The target is the STY1053 family phage-associated protein from Enterobacterales.

Target sequence: MKYLVSHAAILRFPDNTQVELTPGIHSFPQEVVEHWAFAAHAKPISDDDINAMNQMGDLAQQVKALQTQLAEKDKYIAELKAQLGEKEIVNPEPEKVKAHGKKQQPTNG

Starting minibinder sequence: SNYKIKKLYGVRFKPDGSYERKELPYSEEELAKYTLDELADLVPRNYDGYIVEYVDKDGNEVIMYGNLPPPPQ

Co-folded model of the target and the binder:
């Protein structure tokens, strides 16, 4: 029987032996499983649970990779939009000197 | 010198399968007089188990959960 240990702990027995629980999936003898503190730190898991956890880990890596790809694509889209905006500015109209007319206000103070 | 004992708790089991813990009134100086093997003797017999918080020889904080000797039967 395999158990998923959630928190590190030391279990000490009346003969002064001790067993260390480390986070992760482990097998334990029945005398350890029967310790009063064991259930607070570990739960039984099945082969189906182990497979589901492995699948979740794989999916988490896929999500992270996809998020990275999405960020890269968003950056590329922003770059292309900037290029399109530069083309629009170049295409429309002849250069105008009077563009300065709209900013005449502050020098008079 | 190998470890530093910080706190000692008594544990009482509840009928629903849970437990509660209560810090016992020992200072670190008092606890330093004992080894880990001796700490169970400091726990009043009206408790069912005990918990020790200590720092091991490598400086790691450790929580140890101990059985008391079986009650007289």
């Amino acid at each position: 029987m395999k158990y998923l240990v959630s928190h590190a702990a030391i279990l000490r027995f009346p003969d002064n032996t001790q067993v260390e629980l480390t986070p992760g999936i482990h097998s334990f003898p029945q005398e350890v499983v029967e310790h009063w503190a064991f259930a607070a730190h570990a739960k039984p898991i099945s082969d189906d649970d182990i497979n589901a956890m492995n699948q979740m880990g794989d999916l988490a890596q896929q999500v992270k990779a996809l998020q990275t790809q999405l960020a890269e694509k968003d950056k590329y889209i922003a770059e292309l939009k900037a290029q399109l905006g530069e083309k629009e500015i170049v295409n429309p109209e002849p250069e105008k000197v009077k563009a300065h007319g709209k900013k005449q206000q502050p020098t008079n103070g | 010198s190998n470890y530093k004992i910080k706190k000692l708790y008594g544990v009482r089991f509840k009928p629903d399968g849970s437990y509660e813990r209560k810090e016992l009134p020992y200072s670190e100086e008092e606890l330093a007089k004992y080894t880990l093997d001796e700490l169970a003797d400091l726990v009043p017999r009206n408790y069912d188990g005990y918990i020790v918080e200590y720092v091991d020889k490598d400086g790691n904080e450790v929580i140890m959960y101990g059985n008391l000797p079986p009650p007289p039967q």

Every structure and binding outcome here comes from computation, not measurement.

## Mutant 1: F13R

F13R replaces a phenylalanine on binder strand 1 that rests against target Trp36. Computed binding is about the same, and the starting design stays. The arginine makes no lasting target contact, suggesting that the ring is dispensable here.

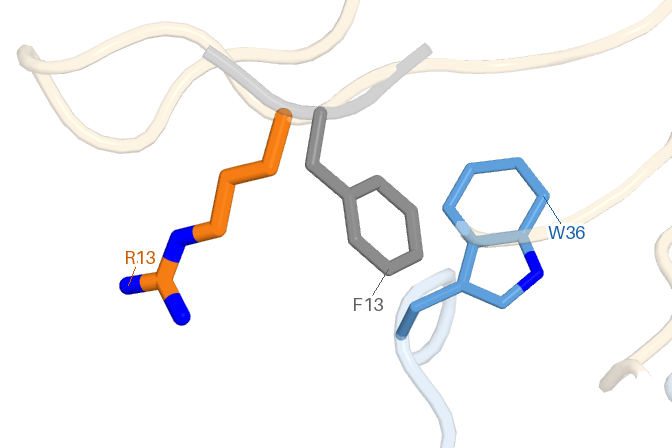
F13R beside target Trp36, with the old side chain gray, the new one orange and the target's residues blue. In every panel, a dashed line is a polar contact in that particular model; the text counts only contacts that most of the models share.

## Mutant 2: I51F, V62L, M64I

Binder Ile51, on strand 3, contacts target Trp36. On strand 4, Val62 and Met64 meet target Ile10, and Met64 also reaches target Arg12. Substituting all three is predicted to impair binding. Ile64 keeps the methionine's partners, but Phe51 and Leu62 lose steady contact, and binder Ile63 loses its backbone hydrogen bond to target Ile10. The larger side chains may disturb the strand pairing.

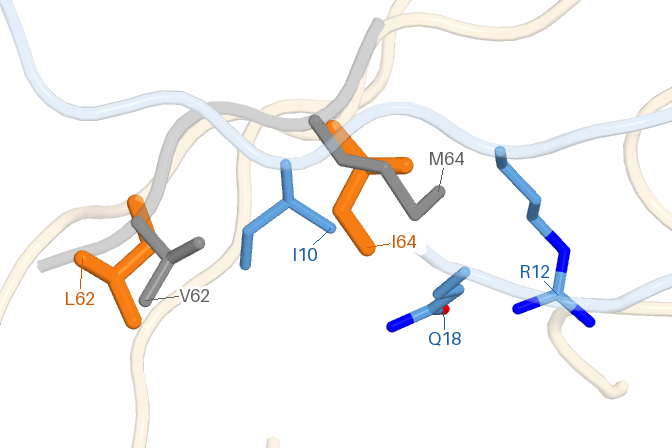
M64I and V62L with target Ile10, Arg12 and Gln18.

## Mutant 3: V11S, D37E, I51V

Binder Val11, on strand 1, and Ile51 both lie against target Trp36. Asp37, on binder helix 2, forms a salt bridge with target Arg12 and touches target Asn16. Predicted affinity decreases sharply, and the binder cannot be placed reliably. Disturbing two contact patches at once may be too much for this design.

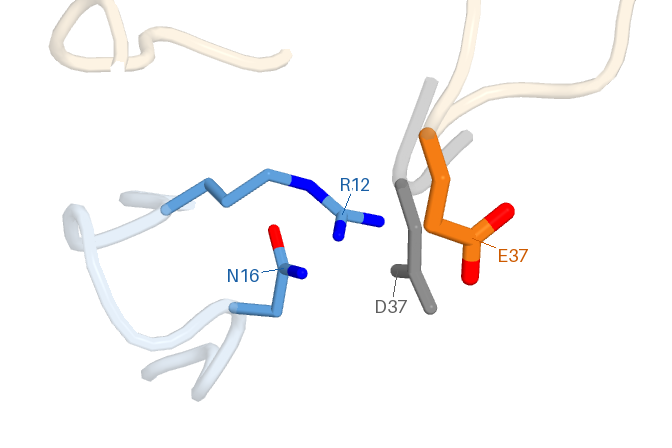
D37E with target Arg12 and Asn16.

## Mutant 4: M64V

M64V shortens the binder side chain lying across target Ile10 and Arg12. Predicted affinity hardly moves, and methionine is retained. Valine, which suits strands, reaches both partners, so the extra length seems unnecessary.

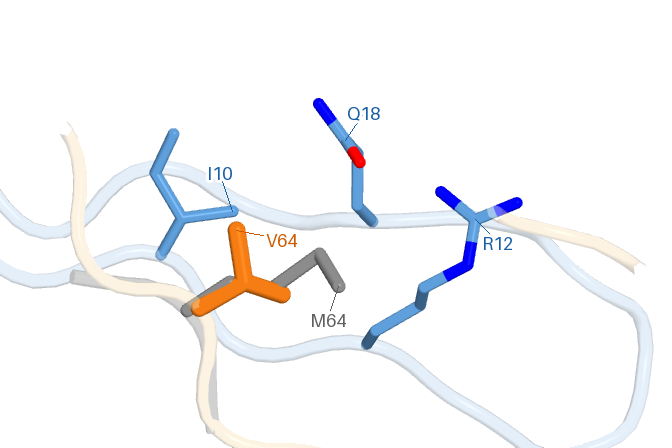
M64V with target Ile10, Arg12 and Gln18.

## Mutant 5: I63F

Binder Ile63 hydrogen-bonds to target Ile10, backbone to backbone. With I63F, computed binding is essentially unchanged, and the substitution is not kept. The bond persists, probably because it needs no particular side chain.

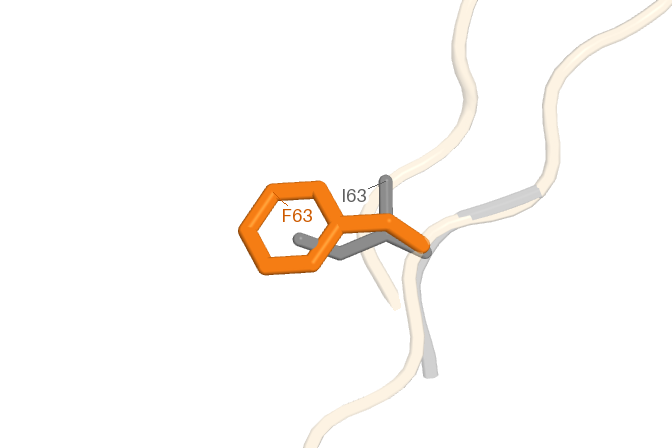
I63F, with no target residue near enough to be drawn.

## Mutant 6: Y50H, G66L, N67F

Binder Tyr50, on strand 3, grazes target Arg12 and Trp36, and the backbone of Gly66, on strand 4, hydrogen-bonds to that tryptophan. Asn67, in the following loop, pairs its backbone with target Arg12, touches target Pro14 and also hydrogen-bonds to Trp36. The mutant is predicted to destabilize the complex severely, and no trustworthy arrangement emerges. Leucine may not fit where glycine sits, though its effect is not isolated.

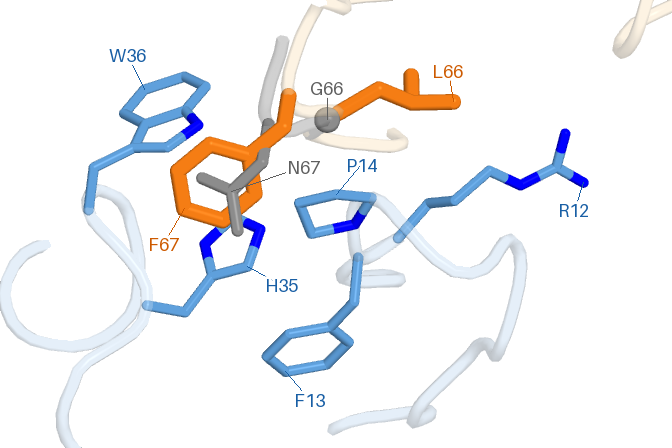
N67F and G66L with target Arg12, Phe13, Pro14, His35 and Trp36.

## Mutant 7: Y50F, I51V, G66R

All three binder positions border target Trp36: Tyr50 lightly, Ile51 through packing and Gly66 through its backbone. Computed binding goes down steeply. The model is too uncertain to give contacts, but crowding at position 66 is again plausible.

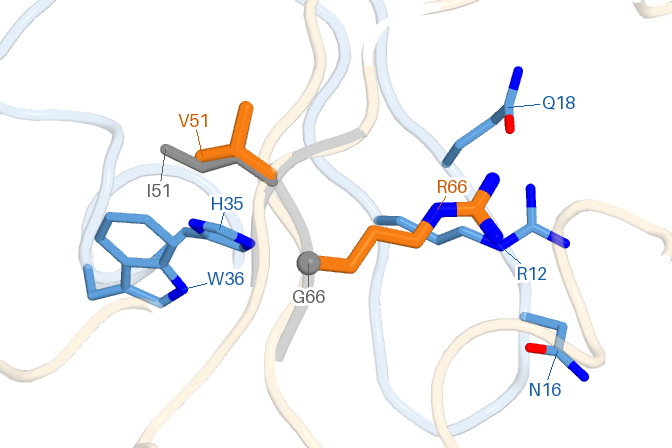
G66R and I51V laid onto the earlier design's pose, with target Arg12, Asn16, Gln18, His35 and Trp36.

## Mutant 8: L36A, D37E, G66E

On binder helix 2, Leu36 skims target Arg12 and Asp37 pairs with its charge, while binder Gly66 bonds to target Trp36. Predicted affinity decreases greatly, leaving no dependable binding geometry. Hydrophobic, positive and negative replacements for Gly66 all accompany large losses, which suggests a need for glycine's size or flexibility, although each comes with other substitutions.

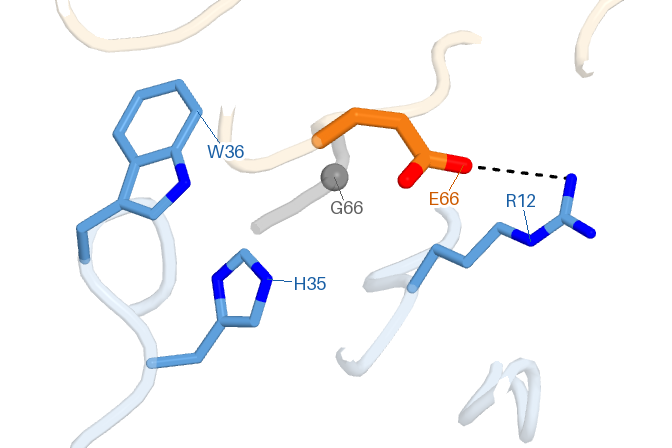
G66E with target Arg12, His35 and Trp36.

## Mutant 9: Y50M

Y50M removes a binder ring that only brushes target Arg12 and Trp36. It is predicted to impair binding, so the start remains the best design so far. Methionine keeps just the faint Trp36 contact, a small difference that does not readily explain the loss.

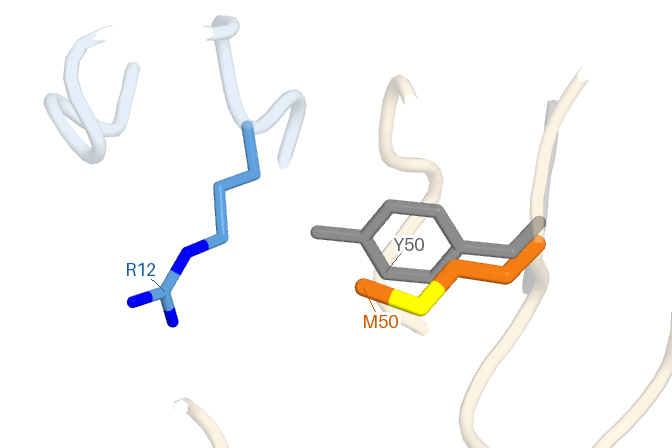
Y50M with target Arg12.

## Mutant 10: N67Y

Binder Asn67 hydrogen-bonds to the target's Arg12 backbone and Trp36, and sits against target Pro14. N67Y is predicted to stabilize the complex and becomes the best design so far. Tyrosine spreads over target Phe13, Pro14, His35 and Trp36 and hydrogen-bonds to the Trp36 backbone. The broad ring, bridging two target loops, probably outweighs losing both the Arg12 bond and binder Asp37's contact with target Asn16.

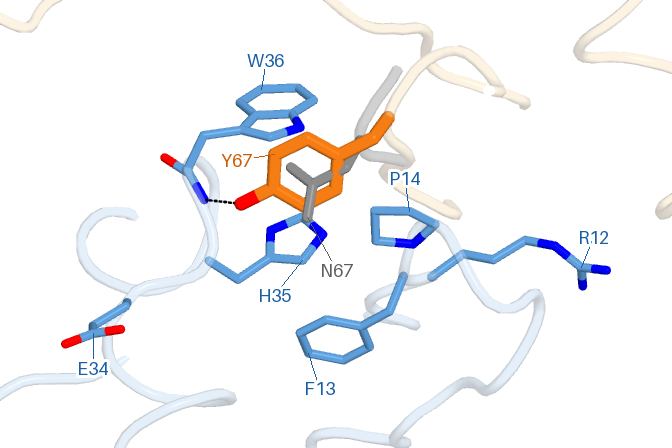
N67Y with target Arg12, Phe13, Pro14, Glu34, His35 and Trp36.

## Mutant 11: D37E, I51V, I63V

In the Tyr67 design, binder Asp37 makes the salt bridge to target Arg12, Ile51 meets target Trp36, and Ile63 pairs with target Ile10. Computed binding holds level, and none of the substitutions is kept. Glu37 and Val51 only graze their partners, while Val63 preserves the backbone bond. The salt bridge appears dispensable in this setting.

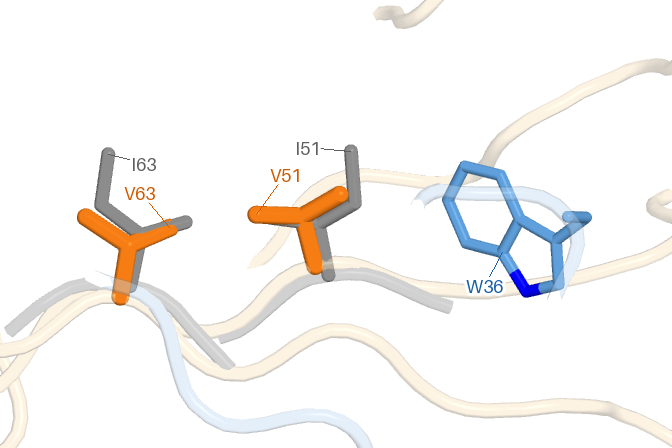
I63V and I51V with target Trp36.

## Mutant 12: F13Y, S18T, I63A

Binder Phe13 leans on target Trp36, Ser18 on strand 2 has no consistent target contact, and Ile63 bonds to target Ile10. Predicted affinity increases, and all three substitutions are carried forward. Tyr13 and Ala63 keep the same partners, Thr18 gains none, and binder Tyr67 loses its hydrogen bond to the target's Trp36 backbone. These contacts do not account for the gain.

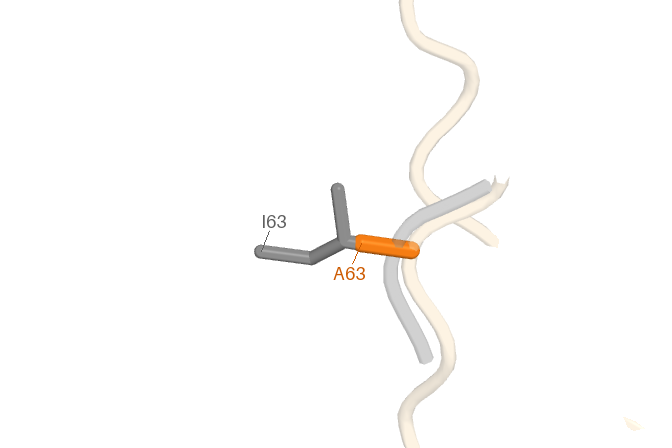
I63A, with no target residue close enough to show.

## Mutant 13: Y50V, M64P, Y65H

Binder Tyr50 brushes target Arg12 and Trp36, and Met64 covers target Ile10 and Arg12. Binder Tyr65, on strand 4, nestles among target Ala9, Leu11, Trp36, Ala37 and His41. It hydrogen-bonds to His41 and, through its backbone, to target Ile10, Arg12 and His35. The mutant is predicted to destabilize the complex drastically, with no credible placement. Proline lacks a backbone NH and may distort the strand, while histidine may fill the tyrosine's site poorly.

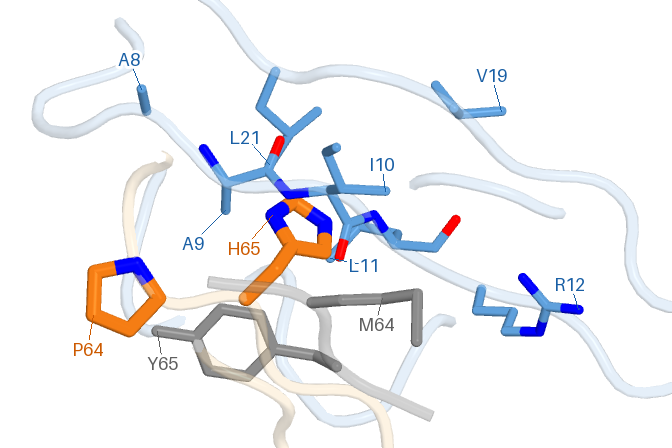
Y65H and M64P laid onto the earlier design's pose, with target Ala8, Ala9, Ile10, Leu11, Arg12, Val19 and Leu21.

## Mutant 14: Y19F, D37E, Y50M

Binder Tyr19, on strand 2, contacts target Trp36 and Ala40. Asp37 bridges to target Arg12, and Tyr50 lightly touches target Arg12 and Trp36. Computed binding is little changed, so the best design so far stands. Phe19 keeps both contacts, Glu37 only skims Arg12, Met50 only skims Trp36, and binder Tyr13 gains a hydrogen bond to Trp36. That bond or the altered background may offset the earlier cost of Y50M.

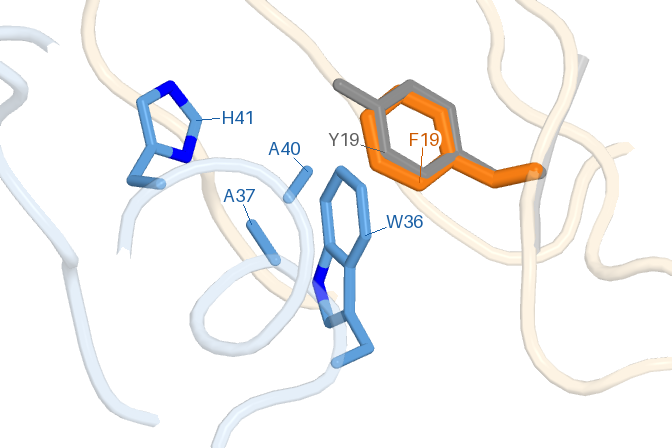
Y19F with target Trp36, Ala37, Ala40 and His41.

## Mutant 15: Y13F

Y13F removes the hydroxyl from the binder ring beside target Trp36. Predicted affinity stays similar, and tyrosine remains. Phenylalanine still meets Trp36, though binder Tyr67 loses touch with the target's own Phe13. The hydroxyl therefore seems unlikely to explain the gain in mutant 12 by itself.

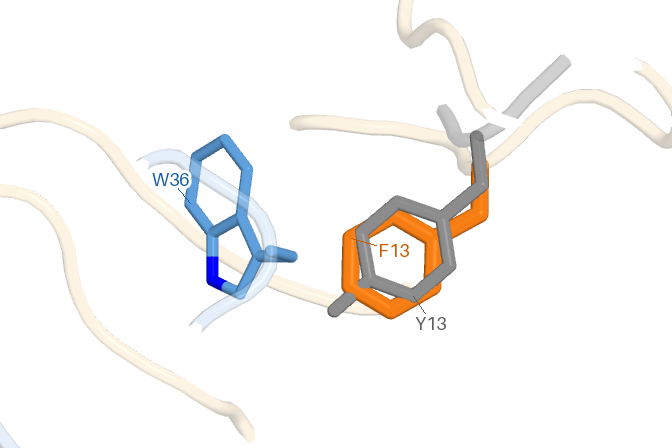
Y13F with target Trp36.

## Mutant 16: D37E, M64L, Y67R

Binder Asp37 pairs with target Arg12, Met64 lies over target Ile10 and Arg12, and Tyr67 covers target Phe13, Pro14, His35 and Trp36. Computed binding goes down. Leu64 keeps both contacts, but Glu37 merely grazes target Arg12 and Asn16. Arg67 gains a backbone bond to Arg12 while giving up target Phe13 and Trp36. Since D37E is tolerated in mutants 11 and 14, losing the ring is the likeliest cause.

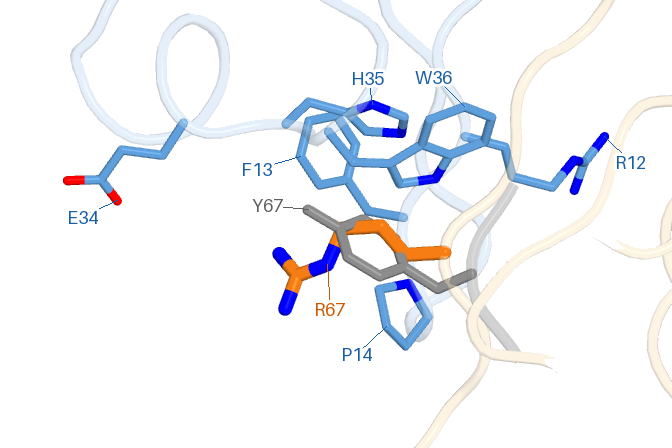
Y67R with target Arg12, Phe13, Pro14, Glu34, His35 and Trp36.

## Mutant 17: V11S, Y19F, G49A

Binder Val11 and Tyr19 sit against target Trp36, with Tyr19 also reaching target Ala40. Gly49, on binder strand 3, scarcely meets the tryptophan. Together the substitutions are predicted to improve binding, and all are kept. Ser11 and Phe19 hold the same partners, Ala49 now presses against Trp36, and binder Tyr67 regains its bond to the Trp36 backbone. Alanine's methyl may fill a gap, although no mutant tests it alone. V11S also occurs in mutant 3, so its effect may depend on its surroundings.

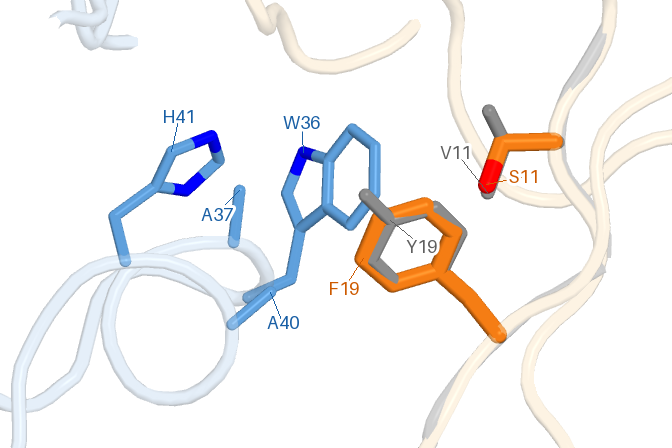
Y19F and V11S with target Trp36, Ala37, Ala40 and His41.

## What the predictions favor

Mutant 17 is the best design overall, with predicted binding far better than the start's. It carries V11S, F13Y, S18T, Y19F, G49A, I63A and N67Y.

Final sequence: SNYKIKKLYGSRYKPDGTFERKELPYSEEELAKYTLDELADLVPRNYDAYIVEYVDKDGNEVAMYGYLPPPPQ

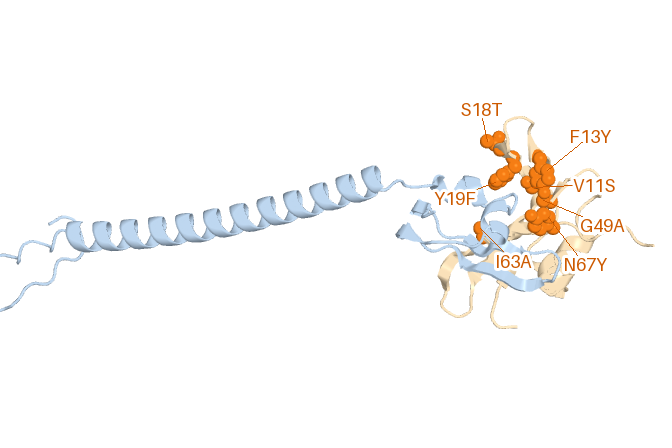
The final complex, with the target pale blue, the binder pale orange and side chains that differ from the start as orange spheres.

The predictions favor a binder strand that pairs with the backbone of target Ile10 and Arg12, with Tyr65 at its center and Gly66 next to it. Moderate hydrophobic side chains at binder positions 62 and 64 cover target Ile10, while position 63 works through its backbone and accepts small or large residues.

Around target Trp36, they favor a snug enclosure of binder Ser11, Ala49, Ile51 and rings at 13 and 19, though the ring at 13 appears optional. The clearest single gain is binder Tyr67, spanning target Pro14, His35 and Trp36. Binder Asp37 suits target Arg12, but its salt bridge can be spared.

The changes to avoid, each seen only in combination, are replacing Gly66, putting proline at 64 with histidine at 65, enlarging positions 51 and 62 together, and trading Tyr67 for arginine. Binder Tyr50 is also worth keeping, since methionine there lowers predicted affinity in the starting design.